A surface that mixes oily side chains with charged ones sets a binder two tasks: it must shield the nonpolar groups from water, and it must leave each charge either solvated or paired. The largely helical site considered here, on an SCP2 domain-containing protein from Nocardiopsaceae, poses this problem to a 73-residue minibinder.

Target sequence: MSSIDTCLAGIEKVNQRILAQPDEKRRKYIRERSLSVEVPDLETVFDMRLTLDGLVDITHRPADRPAPRAQVRITVASEDLVALAEDRLDAAKAVFGRRVRIDASVGDLLRVRKLL

Starting binder: SKEFEAALDEFEVEMDELKAEGGDSKEIDKLKRANKRLKERFKNGGDFKAILIELLYYQSLFDLLKREHRANQ

Predicted starting complex, target first:
Amino acid sequence: MSSIDTCLAGIEKVNQRILAQPDEKRRKYIRERSLSVEVPDLETVFDMRLTLDGLVDITHRPADRPAPRAQVRITVASEDLVALAEDRLDAAKAVFGRRVRIDASVGDLLRVRKLL
Amino acid sequence: SKEFEAALDEFEVEMDELKAEGGDSKEIDKLKRANKRLKERFKNGGDFKAILIELLYYQSLFDLLKREHRANQ
Repeated sequence: MSSIDTCLAGIEKVNQRILAQPDEKRRKYIRERSLSVEVPDLETVFDMRLTLDGLVDITHRPADRPAPRAQVRITVASEDLVALAEDRLDAAKAVFGRRVRIDASVGDLLRVRKLL
Repeated sequence: SKEFEAALDEFEVEMDELKAEGGDSKEIDKLKRANKRLKERFKNGGDFKAILIELLYYQSLFDLLKREHRANQ
């Protein structure tokens, strides 16, 4: 079980990978989206927005606190979140193997491959 | 959806290009057969989200094959 602070550091690592992409690539594949990352073993949800400037407005809340439904919704255990962030777990393999659940549109899923 | 069908066709082109560059033909052919089965499931009205998730998985395996080939150039 990884802490909230370790998960936040992981999210920032993902943000740095997004920001490392060329501007043209980001403009082509990024659509502004609200995101939620639910981490059940921490009983915590991380809320943020995906923008051309990367992941912004990153906050967290207890899982039992109501919030508007995000456009992209991810469910992942804390250790898997950190493993994904540290590139020790492949995202597509994790979704296929049901280690990560993602609820997103078809277009958003296809674009994410091109971006990362 | 047209976007999804385009993704299947693009993946086929990517696999053919790597094979022409001398990539691992056995592993590439396995992925081509898998992609063909996805196309058939899609045409036959299969579970679309499941098909998409499998496509993303096969694409990740292909990206690994491509990375390994380039490392050996």

The binder presents helices 1 and 3 to the site. Every mutation is in the binder, and residues numbered 90 or above belong to the target. Each round is compared with the parent sequence, meaning the best design so far. Nothing here has been assayed: structures and outcomes alike are computed.

## Round 1: Positions 4 and 57

F4→K + Y57→L lowers predicted affinity. Binder Y57 rests against target K93 and F96, while F4 has no stable partner. The variant cannot be placed reliably on the target. Loss of the tyrosine ring is a plausible cause, but the two mutations are not separated.

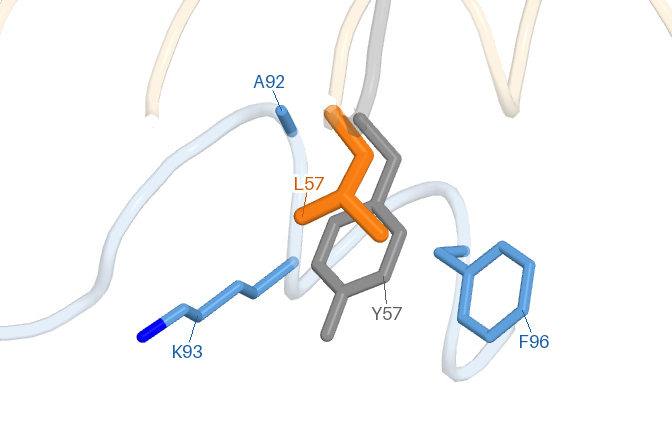
Y57→L beside target A92, K93 and F96, with the old side chain gray, the new one orange and target residues blue. Here and below, any dashes link polar atoms that lie close in one sampled model; the text follows the consensus of the predictions, so the two can differ.

## Round 2: Position 49

K49→Q is predicted to disfavor complex formation. The lysine only grazes target I102 and A104, and the glutamine variant's binding mode is uncertain. Target D103 lies nearby, so removing the positive charge may forfeit an attraction.

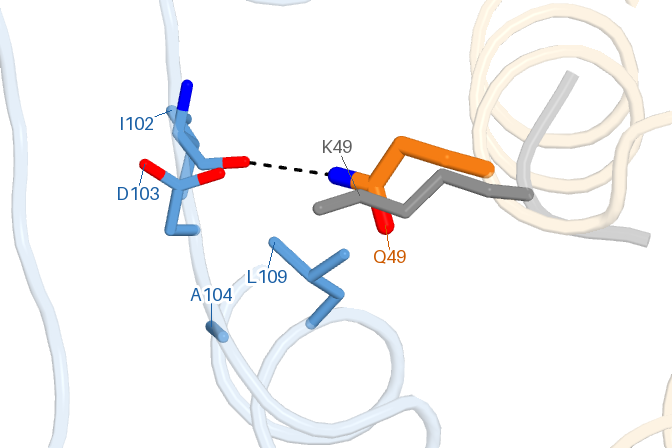
K49→Q with target I102, D103, A104 and L109.

## Round 3: Position 54

The takeaway for E54→G is that modelled binding deteriorates. The glutamate lies against target F96, and no dependable complex emerges with glycine. Glycine offers no side chain for packing and tends to destabilize helices; either effect could matter.

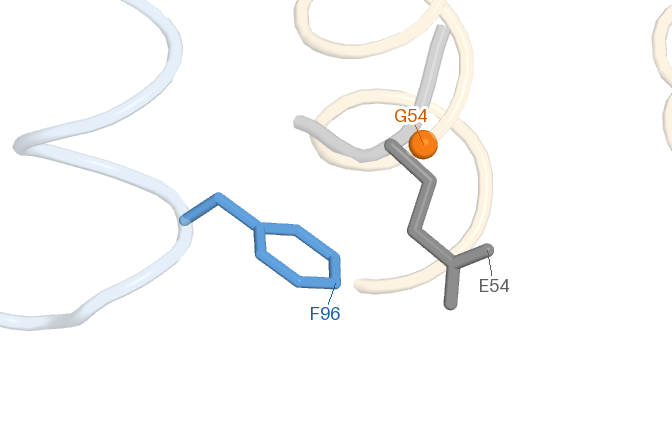
E54→G beside target F96.

## Round 4: Positions 14 and 56

With E14→D + L56→K, predicted affinity falls sharply. Binder E14 forms a salt bridge with target R113, and L56 meets target L109; the variant's contacts are unresolved. Aspartate shortens the acid's reach and lysine brings charge to a nonpolar contact, so both may contribute.

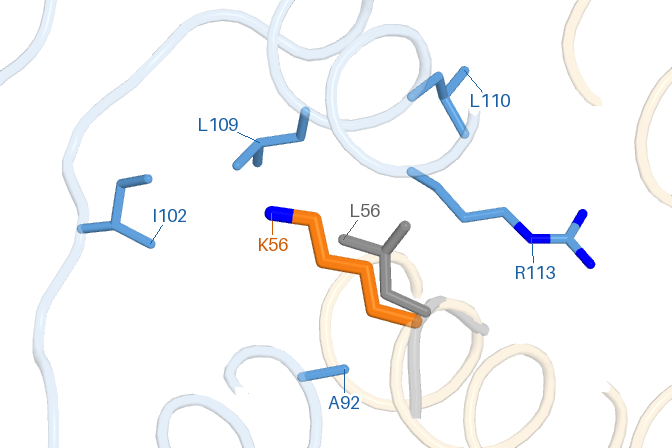
L56→K laid onto the parent's pose, with target A92, I102, L109, L110 and R113.

## Round 5: Position 59

Q59→D is expected to hinder association. The glutamine lies along target R113, whereas the aspartate variant finds no convincing placement. An acid might seem a natural partner for arginine, but this one may be too short to preserve the packing.

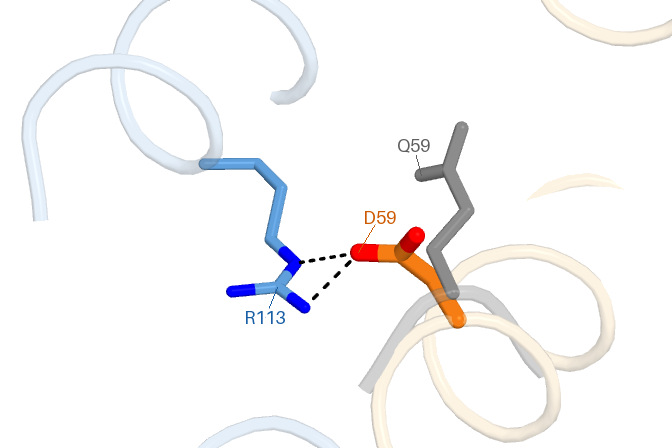
Q59→D beside target R113.

## Round 6: Positions 3 and 4

For E3→L + F4→M, the computed result is weaker binding. Binder E3 brushes target G107, L110 and R111, and F4 makes no lasting contact. The variant's geometry is uncertain. Losing an acid near R111 could be costly, although methionine may share the blame.

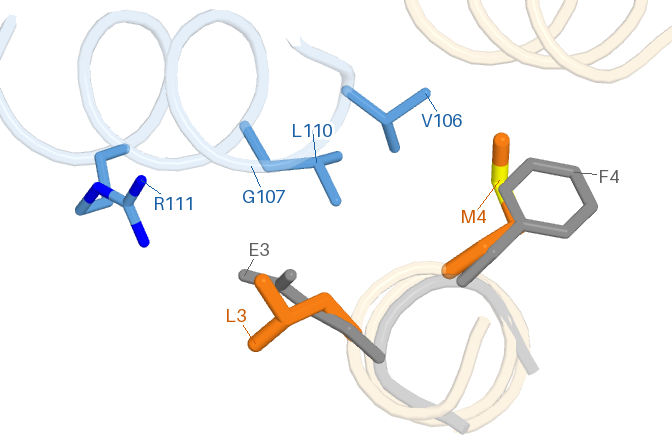
E3→L + F4→M with target V106, G107, L110 and R111.

## Round 7: Position 56

Predicted affinity stays about level with L56→V. Leucine sits against target L109, which the shorter valine scarcely reaches. The position appears to tolerate a smaller nonpolar group, but with no gain the parent sequence is retained.

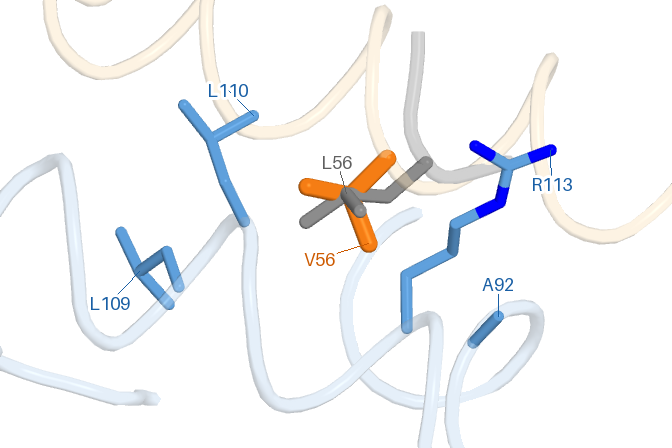
L56→V with target A92, L109, L110 and R113.

## Round 8: Position 3

E3→M likely disfavors the complex, according to the prediction. The glutamate's light contacts have no trustworthy counterpart in the variant. Because this mutation stands alone, it suggests that the acid is useful in itself, perhaps through attraction to target R111.

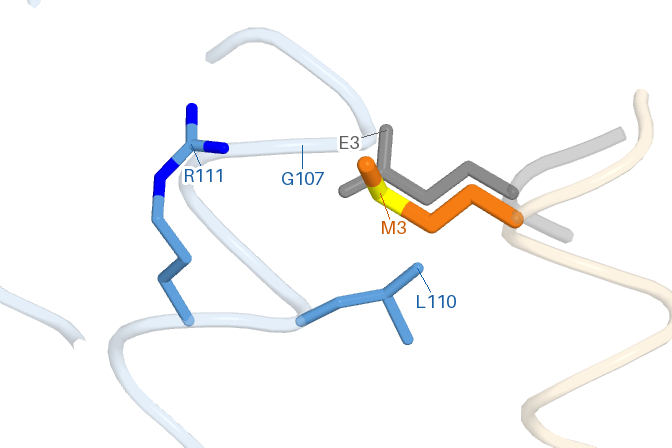
E3→M near target G107, L110 and R111.

## Round 9: Positions 7 and 60

The upshot of A7→V + S60→T is poorer predicted binding. Binder A7 nestles against target L110, and S60 skims target D90 and A92. The variant has no well-defined orientation. Both replacements are larger and β-branched, so either might crowd the interface or strain its helix.

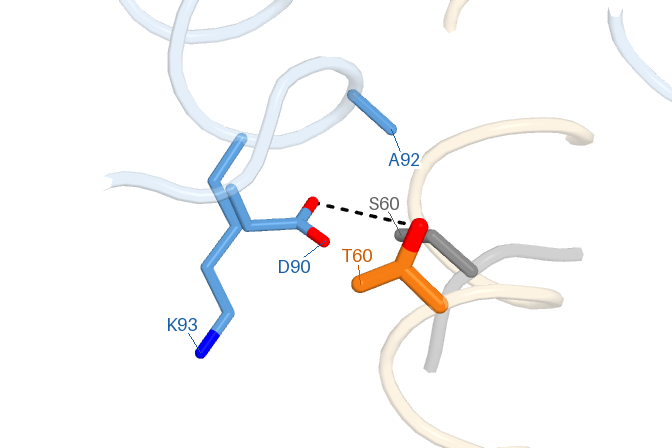
S60→T with target D90, A92 and K93.

## Round 10: Position 52

L52→K sends computed affinity down. Leucine contacts target V106 and L109, and with lysine no reliable arrangement is found. The probable penalty is that of stripping water from a charge between two hydrocarbon side chains.

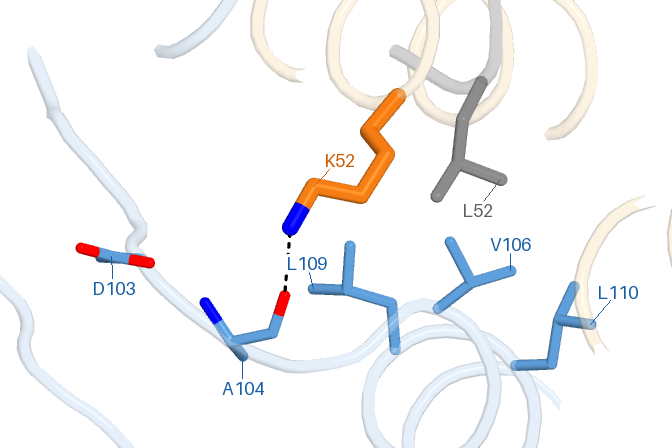
L52→K with target D103, A104, V106, L109 and L110.

## Round 11: Position 54

E54→M is predicted to work against complex formation. Methionine might seem better suited than glutamate to target F96, yet the variant does not dock convincingly. The packing contact does not explain this; the acid may help by complementing the site's net positive charge.

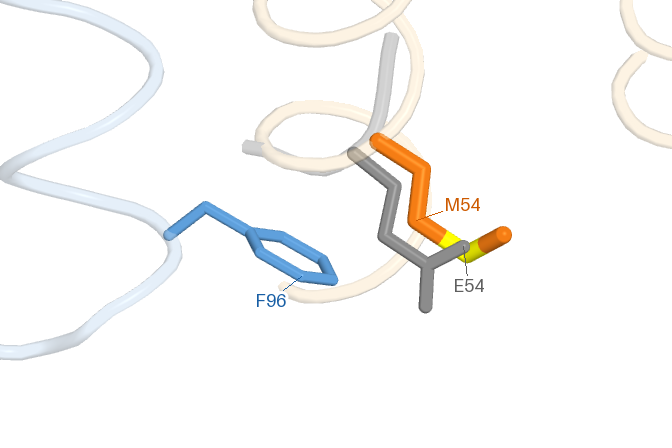
E54→M beside target F96.

## Round 12: Positions 48 and 53

For F48→W + I53→K, the verdict is that modelled binding weakens. Binder F48 touches target V106, and I53 lies against target V95 and F96; the new contacts cannot be assigned. Lysine seems ill suited to that nonpolar pair, though tryptophan's bulk may also interfere.

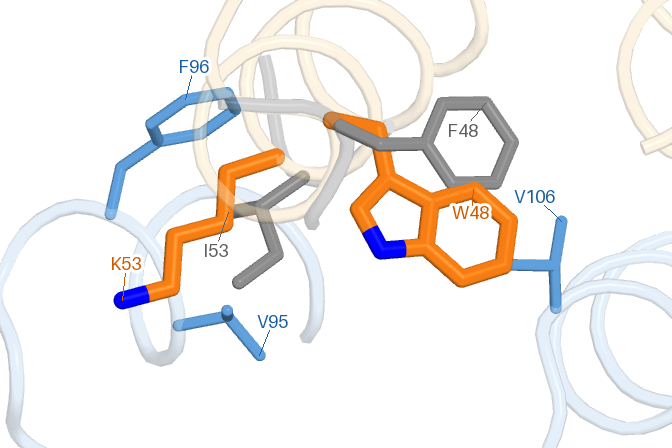
F48→W + I53→K with target V95, F96 and V106.

## Round 13: Position 62

Predicted affinity drops steeply with F62→D. The phenylalanine makes only glancing contact with target R113, and the variant yields no credible complex. So slight a contact does not account for the loss. The ring may instead support the binder's own fold.

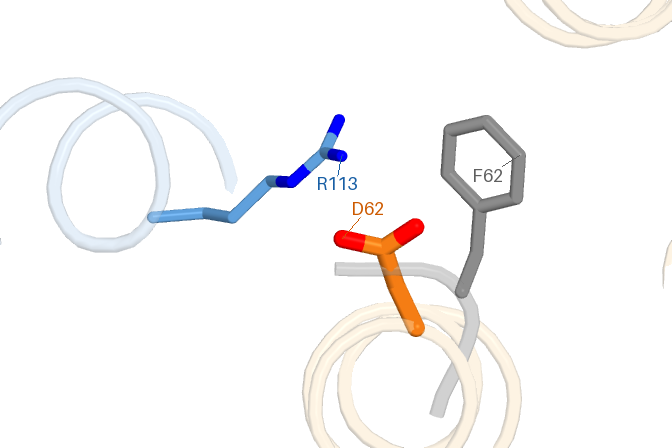
F62→D laid onto the parent's pose, beside target R113.

## Round 14: Position 48

F48→D is predicted to favor complex formation, and the variant becomes the parent sequence. The ring's contact with target V106 disappears, and aspartate takes no regular partner. Elsewhere, binder L56 shifts from target L109 to R113, and binder E14 loses its salt bridge to R113. These changes do not readily explain the gain, although added negative charge may suit this basic surface.

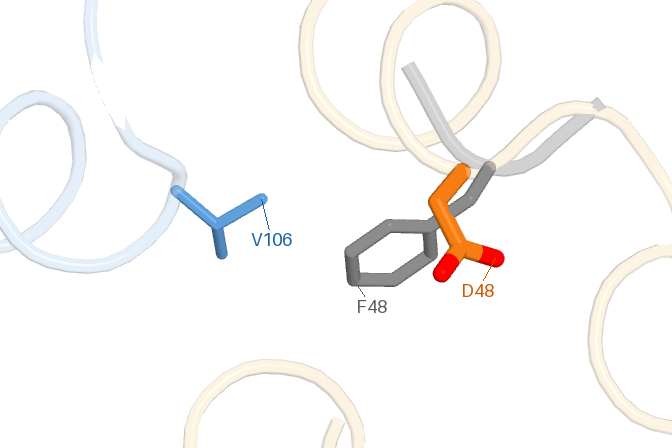
F48→D near target V106.

## Round 15: Position 64

The takeaway for L64→D is that predicted binding improves greatly. Leucine has no persistent contact with the target, whereas aspartate forms a salt bridge with target K93. The gain probably comes from adding an ion pair without sacrificing interface packing. D64 joins D48 in the parent sequence.

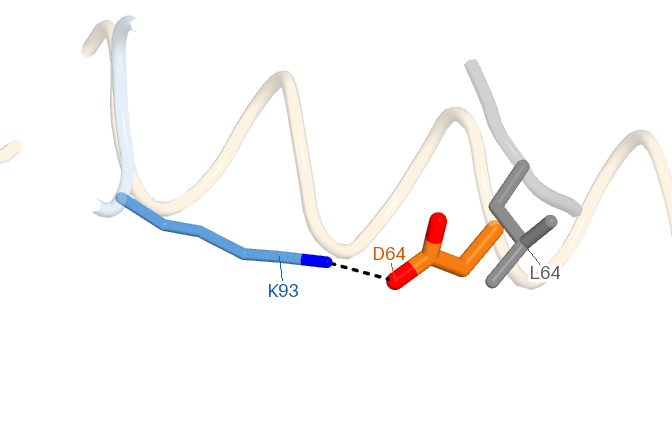
L64→D beside target K93.

## Round 16: Position 59

Q59→Y reduces modelled affinity. In the current parent sequence, glutamine both lies against target R113 and hydrogen-bonds to it. Tyrosine keeps only the packing. Together with the aspartate result, this suggests that glutamine's length and amide group fit the arginine particularly well.

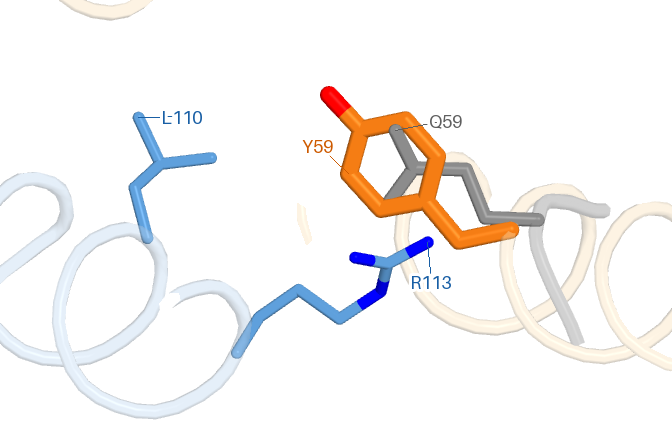
Q59→Y with target L110 and R113.

## Round 17: Positions 10 and 53

E10→Q + I53→E is expected to disfavor association. Neutralizing binder E10 removes its salt bridge with target K114, and glutamate at 53 keeps contact with target V95 but loses F96. Either loss could explain the decline.

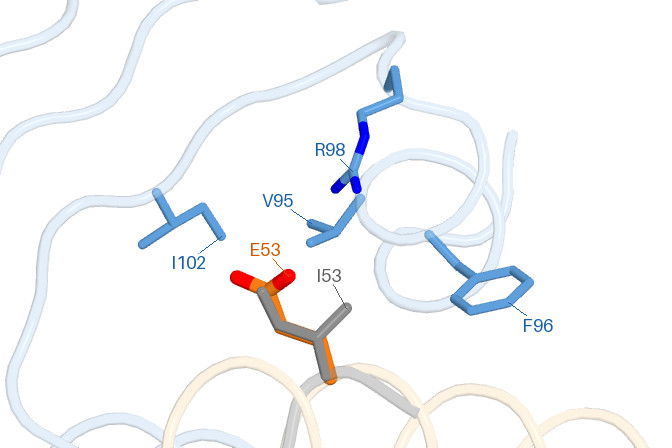
I53→E with target V95, F96, R98 and I102.

## Round 18: Positions 4 and 61

With F4→L + L61→P, computed binding deteriorates. Binder F4 now rests on target V106, while leucine only brushes V106 and L110. Proline gives up L61's faint contact with target K93, and the bridge from binder D64 to K93 also vanishes. Proline lacks a backbone amide hydrogen and may distort helix 3, though this pair does not isolate its effect.

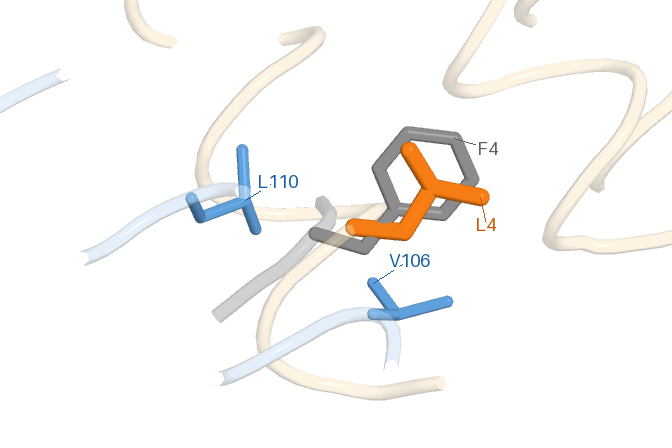
F4→L near target V106 and L110.

## Round 19: Positions 4 and 52

F4→L + L52→V raises predicted affinity markedly, and both mutations are carried forward. L4 again touches the target only lightly, and V52 keeps the contacts that leucine has in the parent sequence, with target V106, L109 and L110. Binder L56 regains target L109, while Q59 loses its hydrogen bond to target R113. Smaller side chains may let the helices settle more comfortably, but neither mutation can be credited alone.

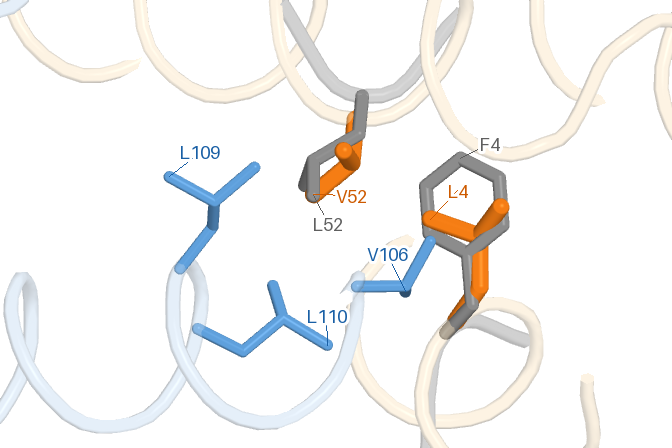
F4→L + L52→V with target V106, L109 and L110.

## What the target asks of a binder

The best design overall carries F4→L + F48→D + L52→V + L64→D. It is predicted to bind far better than the start, with a confidently modelled interface.

Final binder: SKELEAALDEFEVEMDELKAEGGDSKEIDKLKRANKRLKERFKNGGDDKAIVIELLYYQSLFDDLKREHRANQ

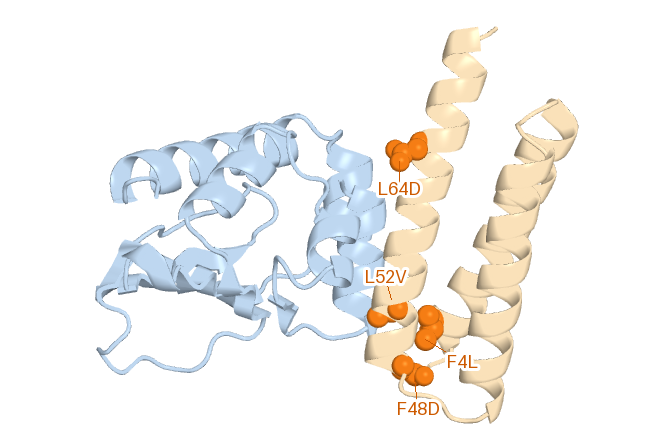
The whole final complex, with the target pale blue, the binder pale orange and side chains that differ from the start as orange spheres.

The predictions favor a nonpolar center on binder helix 3. Aliphatic side chains at 52 and 56 cover the patch formed by target V106, L109 and L110, assisted by the small A7 on helix 1. Binder I53 meets target V95 and F96, and the aromatic Y57 lies across target K93 and F96. Glutamate at 54, also against F96, fares better than glycine or methionine.

Around this center, the predictions favor complementary charges. Binder E3, E10, D63 and D64 pair with target R111, K114, R113 and K93, respectively. Binder K49 pairs with target D103 and hydrogen-bonds to the backbone of target A104. Glutamine is preferred at 59, and aspartate at 48 and phenylalanine at 62 are favored despite little direct contact.

The predictions discourage charge at 52 and removal of the charges at 3, 49 and 54. Less directly, because the evidence comes from paired mutations, they also argue against charge at 53 or 56, added bulk at 7 or 60, and proline within helix 3.